We start with a nanobody docked against a putative eukaryotic ubiquitin-like protein 5, where it sits on a helix and the loops around it. Binding here is predicted by computer, as is every structure, and none of it has been measured.

The target sequence is MTGEGKMIEVILNDRLGKKFRVKVHEDDTVMDLKIVAGAKTGTRPDKIKIQRGNNVYQDHISLESYEVVDGMSLEMYYH

The starting nanobody is QVQLVESGGGLVQAEGSLRLSCLVSGDISPYYSLGWYRQAPGKQREFVARIYSDSNTNYADSVRGRFTISKDNSKKTLYLQMGSLQPEDTAVYYCRLAGAETYWGQGTQVTVSS

Computed backbone of the complex, before any changes:
Amino acid sequence: MTGEGKMIEVILNDRLGKKFRVKVHEDDTVMDLKIVAGAKTGTRPDKIKIQRGNNVYQDHISLESYEVVDGMSLEMYYH
Amino acid sequence: QVQLVESGGGLVQAEGSLRLSCLVSGDISPYYSLGWYRQAPGKQREFVARIYSDSNTNYADSVRGRFTISKDNSKKTLYLQMGSLQPEDTAVYYCRLAGAETYWGQGTQVTVSS
């Protein structure tokens, strides 16, 4: 039960320099990533913003579509 | 403890329809993703459709317009209405709950004959 539902690990960096790892499937969406990140941080998913540089990631887009790969580092902010 | 039990699979002729159900037992968090995935023989499991706790939906391109995902919170049941079925839709269909933890069902076989 593997393959296109491949697990990847994404590194989330907050603005205070803290990092934590989140395991998701590459065909999961940005919202799926926020749900897992929210569970780890005690934060509502709709209060989380994910971005890389100036590109703010949209909830309904798959991580694969943003070319998120295993070990990639993304920036996490709170609304 | 969460369990997922799929049902509704079977044999159907091409252009036919089927409705899959996934009964969710146990307590789940208020923020989650429920979805359907499928695996054909000799192929990797692929995403089909998902619905979030807020009822927003997302579909694979291969099923958009033919399949409809929905849920009934009072019955704790996820549905997949499959229309215009083709032989390429033949697979074992799995229910998935993702949230704080991830759970999978055991799968239900869908076979579409030409």

Residues are numbered sequentially along each chain, not by an antibody scheme. From the binder's CDR2, Arg50 forms salt bridges with the target's Asp28 and Asp32 and a hydrogen bond to the backbone of Asp27. Nearby, the binder's Tyr52 hydrogen bonds to the target's Thr29 and Asp32 and lies against Met31, Asp32 and Ile35. In CDR1, Ser33 hydrogen bonds to that same Asp32, and Tyr31 rests on the target's Arg44 and Pro45. Arg96 in CDR3 pairs with the target's Asp28, and framework Gln44 touches the target's Gly3. Each new design is made from the best so far, which we call the template, and compared with it.

We begin by changing the binder's arginine 50 to histidine, and computed binding goes down sharply. Arginine brings a long reach and a positive charge to the target's Asp28 and Asp32. Histidine is shorter and mostly neutral, so it probably cannot hold them. This design has no reliable docked structure, which leaves us reasoning from what was removed.

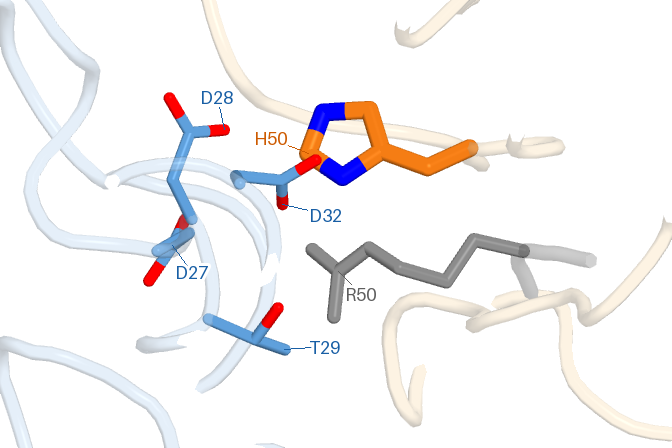
Arginine 50 to histidine near the target's Asp27, Asp28, Thr29 and Asp32, with the old side chain in gray, the new one in orange and target residues in blue. In every panel, a dashed line is a polar contact in that particular model; some don't hold up in repeat predictions, and the text doesn't count them.

The next design takes tyrosine 31 to histidine and arginine 50 to glutamine. It is expected to be a much weaker binder, and its placement is uncertain. Glutamine can hydrogen bond but has no charge to offer the target's aspartates, while histidine has a smaller ring to lay on Arg44 and Pro45. Either loss could matter, and we cannot separate them.

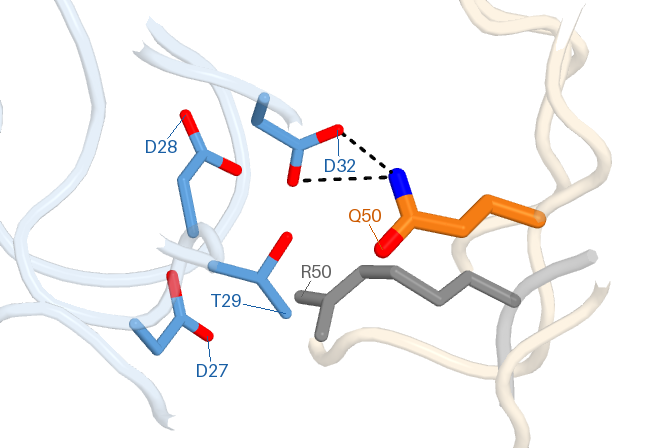
Arginine 50 to glutamine, with the target's Asp27, Asp28, Thr29 and Asp32.

In CDR1, we mutate serine 33 to leucine, and computed binding goes down. The serine hydroxyl hydrogen bonds to the target's Asp32, whereas leucine only presses against it. The binder's Tyr52 also loses its hydrogen bond to Thr29. There are gains, with the binder's Tyr37 reaching the target's His25 and Asp28 and Arg50 leaning on Asp32, but they apparently do not make up for putting a greasy group beside a carboxylate.

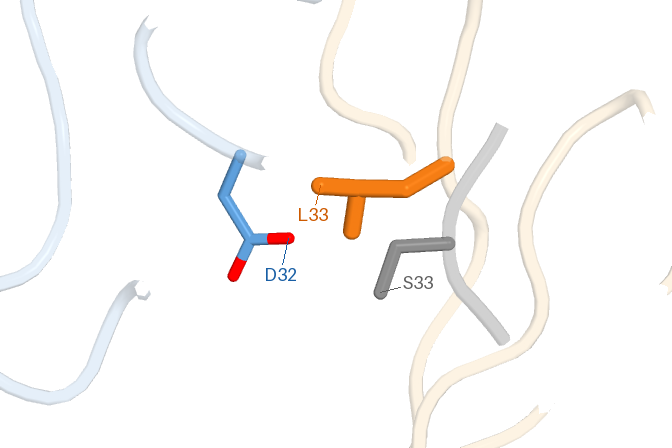
Serine 33 to leucine, beside the target's Asp32.

Now take tyrosine 32 to aspartate together with alanine 100 to asparagine. Computed binding goes down a long way, and no trustworthy arrangement emerges. In the template, these CDR1 and CDR3 residues only graze the target's Ile35 and Ala39, respectively. Such light contacts do not explain the drop. The tyrosine may support its own loop, or polar groups may be unwelcome beside those nonpolar residues.

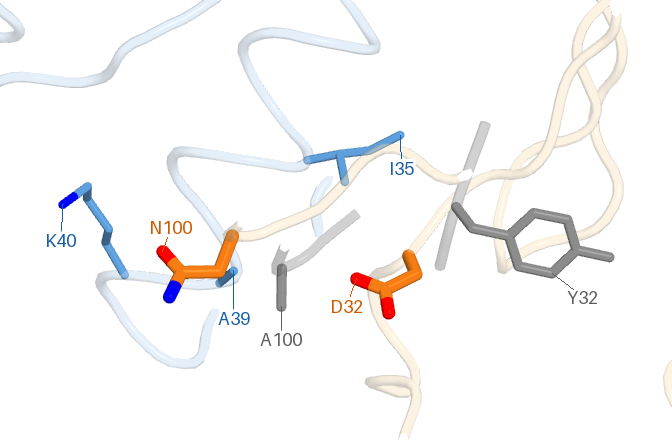
Alanine 100 to asparagine and tyrosine 32 to aspartate, with the target's Ile35, Ala39 and Lys40.

With arginine 50 changed to serine, the nanobody is expected to be a far weaker binder. It no longer settles convincingly on the target. Serine is polar, but it is uncharged and probably too short to reach the aspartates or the Asp27 backbone.

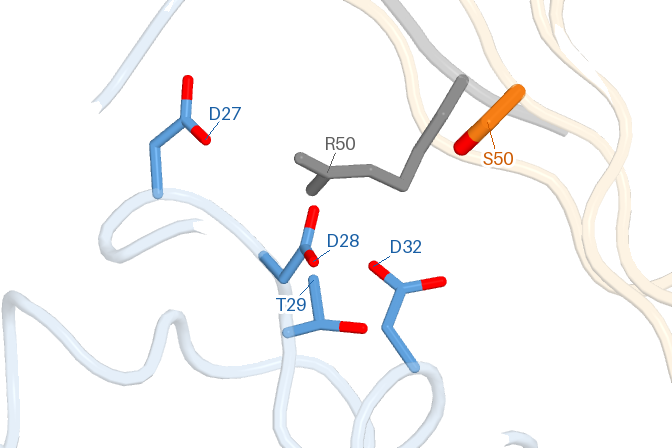
Arginine 50 to serine, with the target's Asp27, Asp28, Thr29 and Asp32.

Mutating tyrosine 31 to tryptophan leaves computed binding about where it was. The larger ring still lies on the target's Arg44 and Pro45 and extends to Asp46, while the binder's Phe47 picks up a contact with Asp27. The site seems to accept another broad aromatic face without rewarding the extra surface. The template keeps its tyrosine.

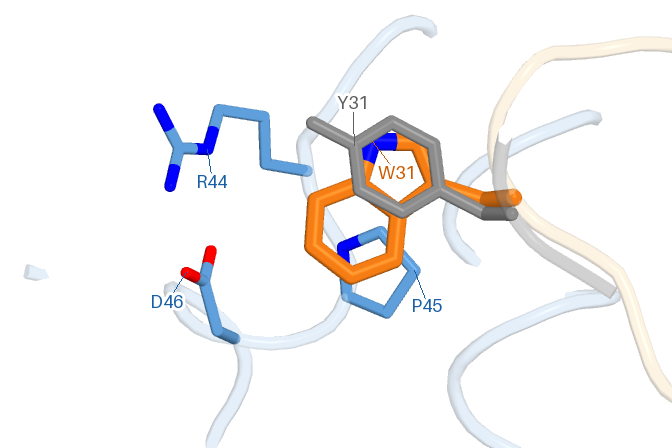
Tyrosine 31 to tryptophan, with the target's Arg44, Pro45 and Asp46.

When we change arginine 50 to glycine, computed binding goes down steeply, and the docking becomes unreliable. With no side chain at all, nothing at this position can pair with the target's Asp28 and Asp32, and the extra backbone flexibility may add to the cost.

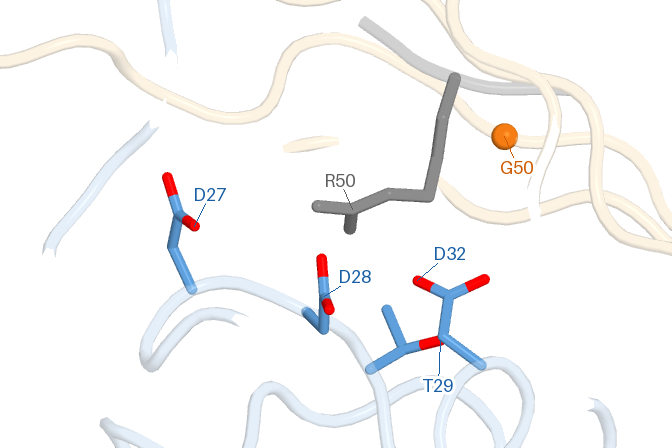
Arginine 50 to glycine, with the target's Asp27, Asp28, Thr29 and Asp32.

Over in CDR3, we mutate threonine 102 to aspartate, and this design is expected to be a stronger binder. The threonine has no lasting contact with the target, while the aspartate just brushes His25. A carboxylate can interact favorably with histidine, though so faint a contact makes that a tentative explanation. Asp102 goes into the template. In this structure the binder's Arg50 keeps its bonds to Asp32 and the Asp27 backbone, but it now rests on Thr29 and no longer pairs with Asp28.

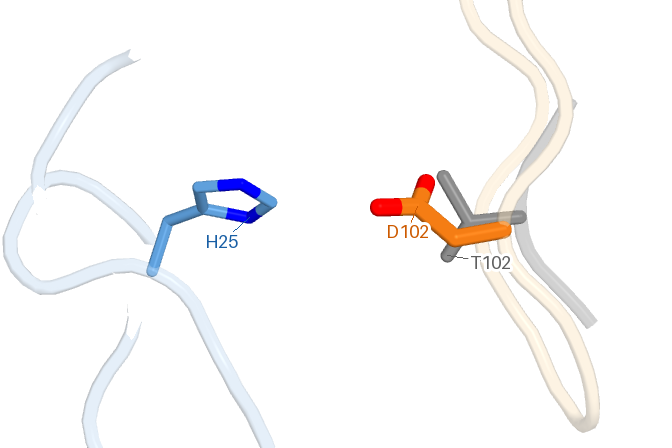
Threonine 102 to aspartate, near the target's His25.

On this template we change arginine 50 to glutamate. Computed binding goes down heavily, leaving no dependable structure of the complex. The mutation removes the salt bridge to the target's Asp32 and brings negative charge to an already acidic patch. Repulsion is plausible, but neutral replacements fare very badly too, so losing the arginine may be explanation enough.

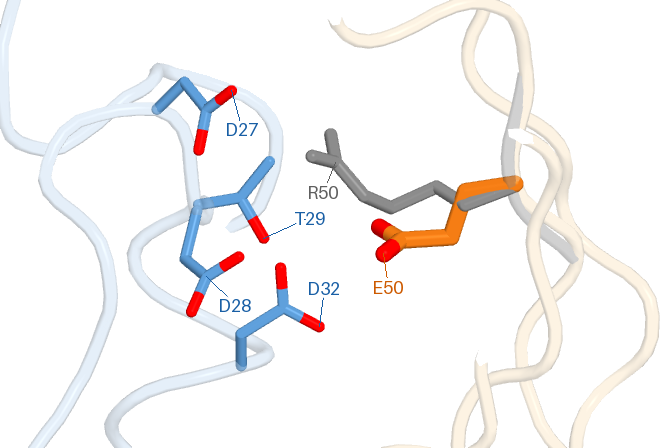
Arginine 50 to glutamate, laid onto the earlier design's pose, with the target's Asp27, Asp28, Thr29 and Asp32.

Changing aspartate 102 to serine gives what is expected to be a weaker binder. The light touch on the target's His25 disappears, and although Arg50 regains its salt bridge to Asp28, that does not compensate. Both serine and threonine trail aspartate here, which suggests that the charge is what helps. We keep Asp102.

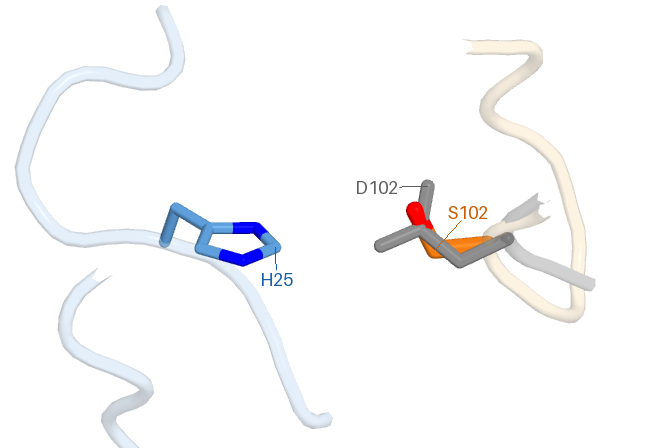
Aspartate 102 to serine, near the target's His25.

Next come tyrosine 32 to histidine and alanine 100 to valine, in one design. Computed binding goes down markedly, and we cannot place the nanobody with any certainty. Again, the original residues only skim the target's Ile35 and Ala39, so the contacts tell us little. Both poor designs at this pair of positions remove the binder's Tyr32, but neither tests it alone.

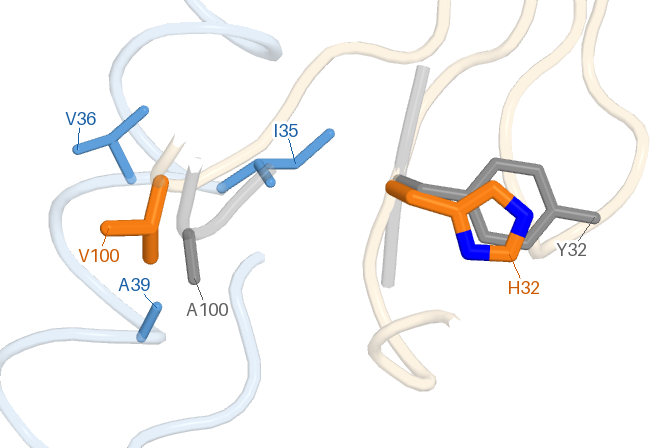
Alanine 100 to valine and tyrosine 32 to histidine, with the target's Ile35, Val36 and Ala39.

We turn to tyrosine 31 to arginine, which is expected to make a much weaker binder. No credible docked structure results. An aromatic ring lying on the target's Arg44 and Pro45 gives way to a flexible, positive side chain next to another arginine. Since tryptophan is tolerated, the likely causes are the missing ring, charge repulsion, or both.

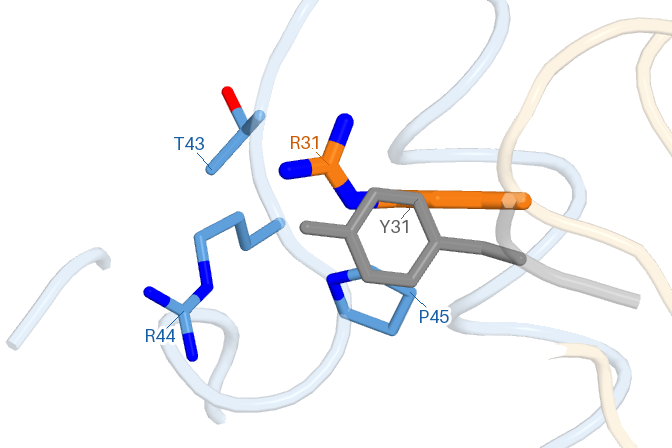
Tyrosine 31 to arginine, with the target's Thr43, Arg44 and Pro45.

With alanine 100 mutated to leucine, computed binding goes up. Where alanine only grazes the target's Ala39, leucine reaches far enough to nestle against Lys40, presumably along the hydrocarbon part of the lysine. So this position has room for a larger side chain, which adds to our suspicion of the Tyr32 mutations in the earlier pairs, although asparagine and valine might be poor fits themselves. Leu100 joins the template.

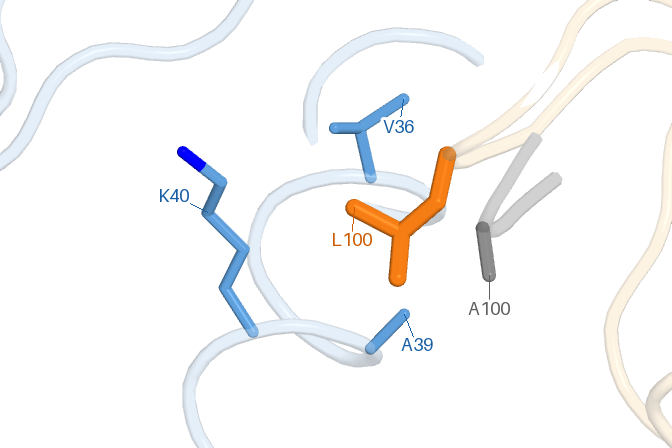
Alanine 100 to leucine, with the target's Val36, Ala39 and Lys40.

Back in CDR1, serine 33 to methionine is expected to give a weaker binder. The hydrogen bond to the target's Asp32 is gone, replaced by glancing contacts with Asp32 and Ile35. Methionine is more flexible than leucine, yet both lose to serine, which suggests that this spot suits a small hydrogen bond donor.

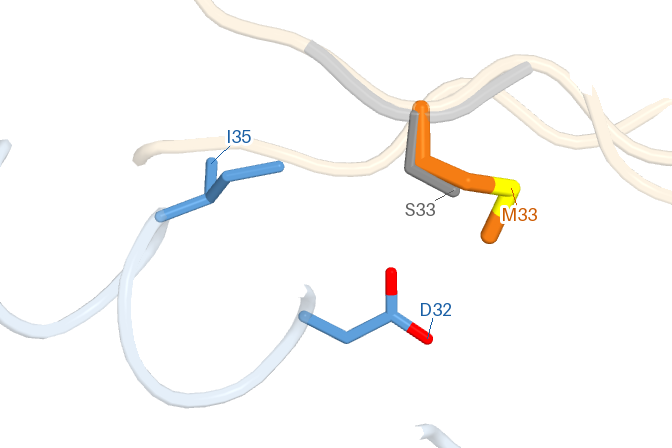
Serine 33 to methionine, with the target's Asp32 and Ile35.

We then combine tyrosine 32 to asparagine with tyrosine 52 to methionine. Computed binding goes down by a wide margin, and the binding mode is unresolved. Methionine cannot reproduce the hydrogen bonds from Tyr52 to the target's Thr29 and Asp32, and it has no ring to set against Met31 and Ile35. That is a plausible cause, but the binder's Tyr32 and its faint contact with Ile35 are lost as well, so we cannot assign the blame.

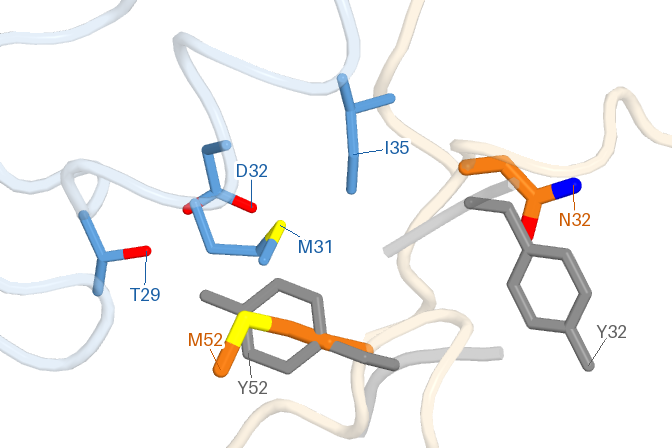
Tyrosine 52 to methionine and tyrosine 32 to asparagine, laid onto the earlier design's pose, with the target's Thr29, Met31, Asp32 and Ile35.

In CDR3, we change alanine 98 to leucine and glycine 99 to threonine, and the result is expected to be a stronger binder. Alanine makes no persistent contact, whereas Leu98 fits against the target's Asp32 and Val36. Glycine brushes Val36, and Thr99 lightly touches Ile35 as well. Better coverage of the helix's nonpolar face is a reasonable explanation, though neither mutation is tested alone. Both enter the template.

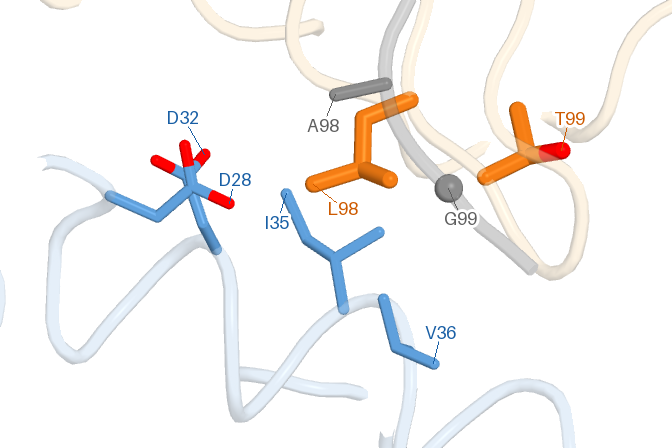
Alanine 98 to leucine and glycine 99 to threonine, with the target's Asp28, Asp32, Ile35 and Val36.

Now we mutate tyrosine 31 to phenylalanine and arginine 96 to histidine. Computed binding goes down drastically, with no well-defined complex. Phenylalanine keeps a ring for the target's Arg44 and Pro45 but drops the hydroxyl, and histidine probably cannot maintain the salt bridge from Arg96 to Asp28. The lost charge is the likelier cause on chemical grounds, but this design cannot establish that.

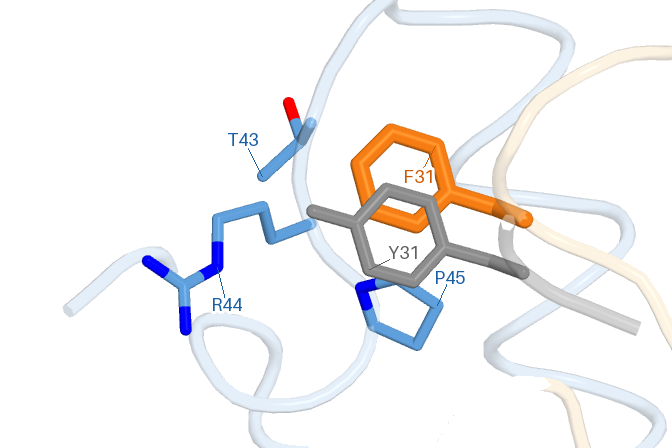
Tyrosine 31 to phenylalanine, with the target's Thr43, Arg44 and Pro45.

The best design overall is therefore the template carrying Leu98, Thr99, Leu100 and Asp102, all in CDR3. It is expected to be a much stronger binder than the starting nanobody, and its interface is predicted with confidence. Leu100 now lies against both Ala39 and Lys40 of the target, and framework Gln44 rests on Lys6.

Its sequence is QVQLVESGGGLVQAEGSLRLSCLVSGDISPYYSLGWYRQAPGKQREFVARIYSDSNTNYADSVRGRFTISKDNSKKTLYLQMGSLQPEDTAVYYCRLLTLEDYWGQGTQVTVSS

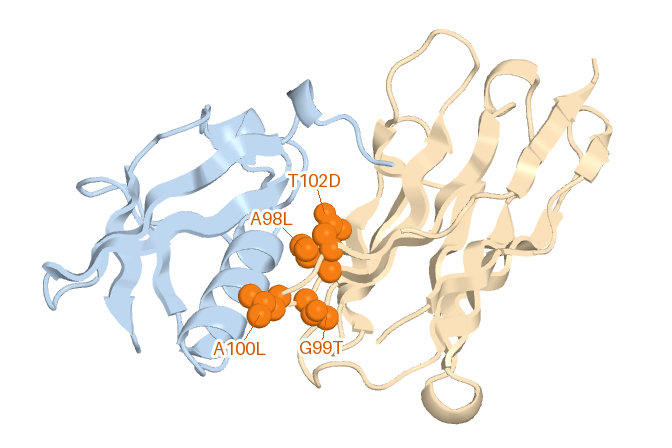
The whole final complex, with the target in pale blue, the binder in pale orange and the side chains that differ from the start as orange spheres.

So what does this target want? The predictions favor positive charge and hydrogen bond donors facing its acidic patch at Asp27, Asp28 and Asp32. On the binder, that means arginine at 50 above all, and a small serine at 33. They also support keeping Arg96, Tyr52 and Tyr32, though these are only ever changed alongside another residue. Over the target's Arg44 and Pro45, they favor a broad aromatic at binder position 31, either tyrosine or tryptophan.

Along the target's helix from Asp32 to Lys40, the predictions favor added packing from CDR3, with leucine at 100 and the pair of Leu98 and Thr99, and near His25 they prefer aspartate at 102 to serine or threonine. They argue against neutral or acidic replacements at 50, bulky hydrophobic side chains at 33, and arginine at 31.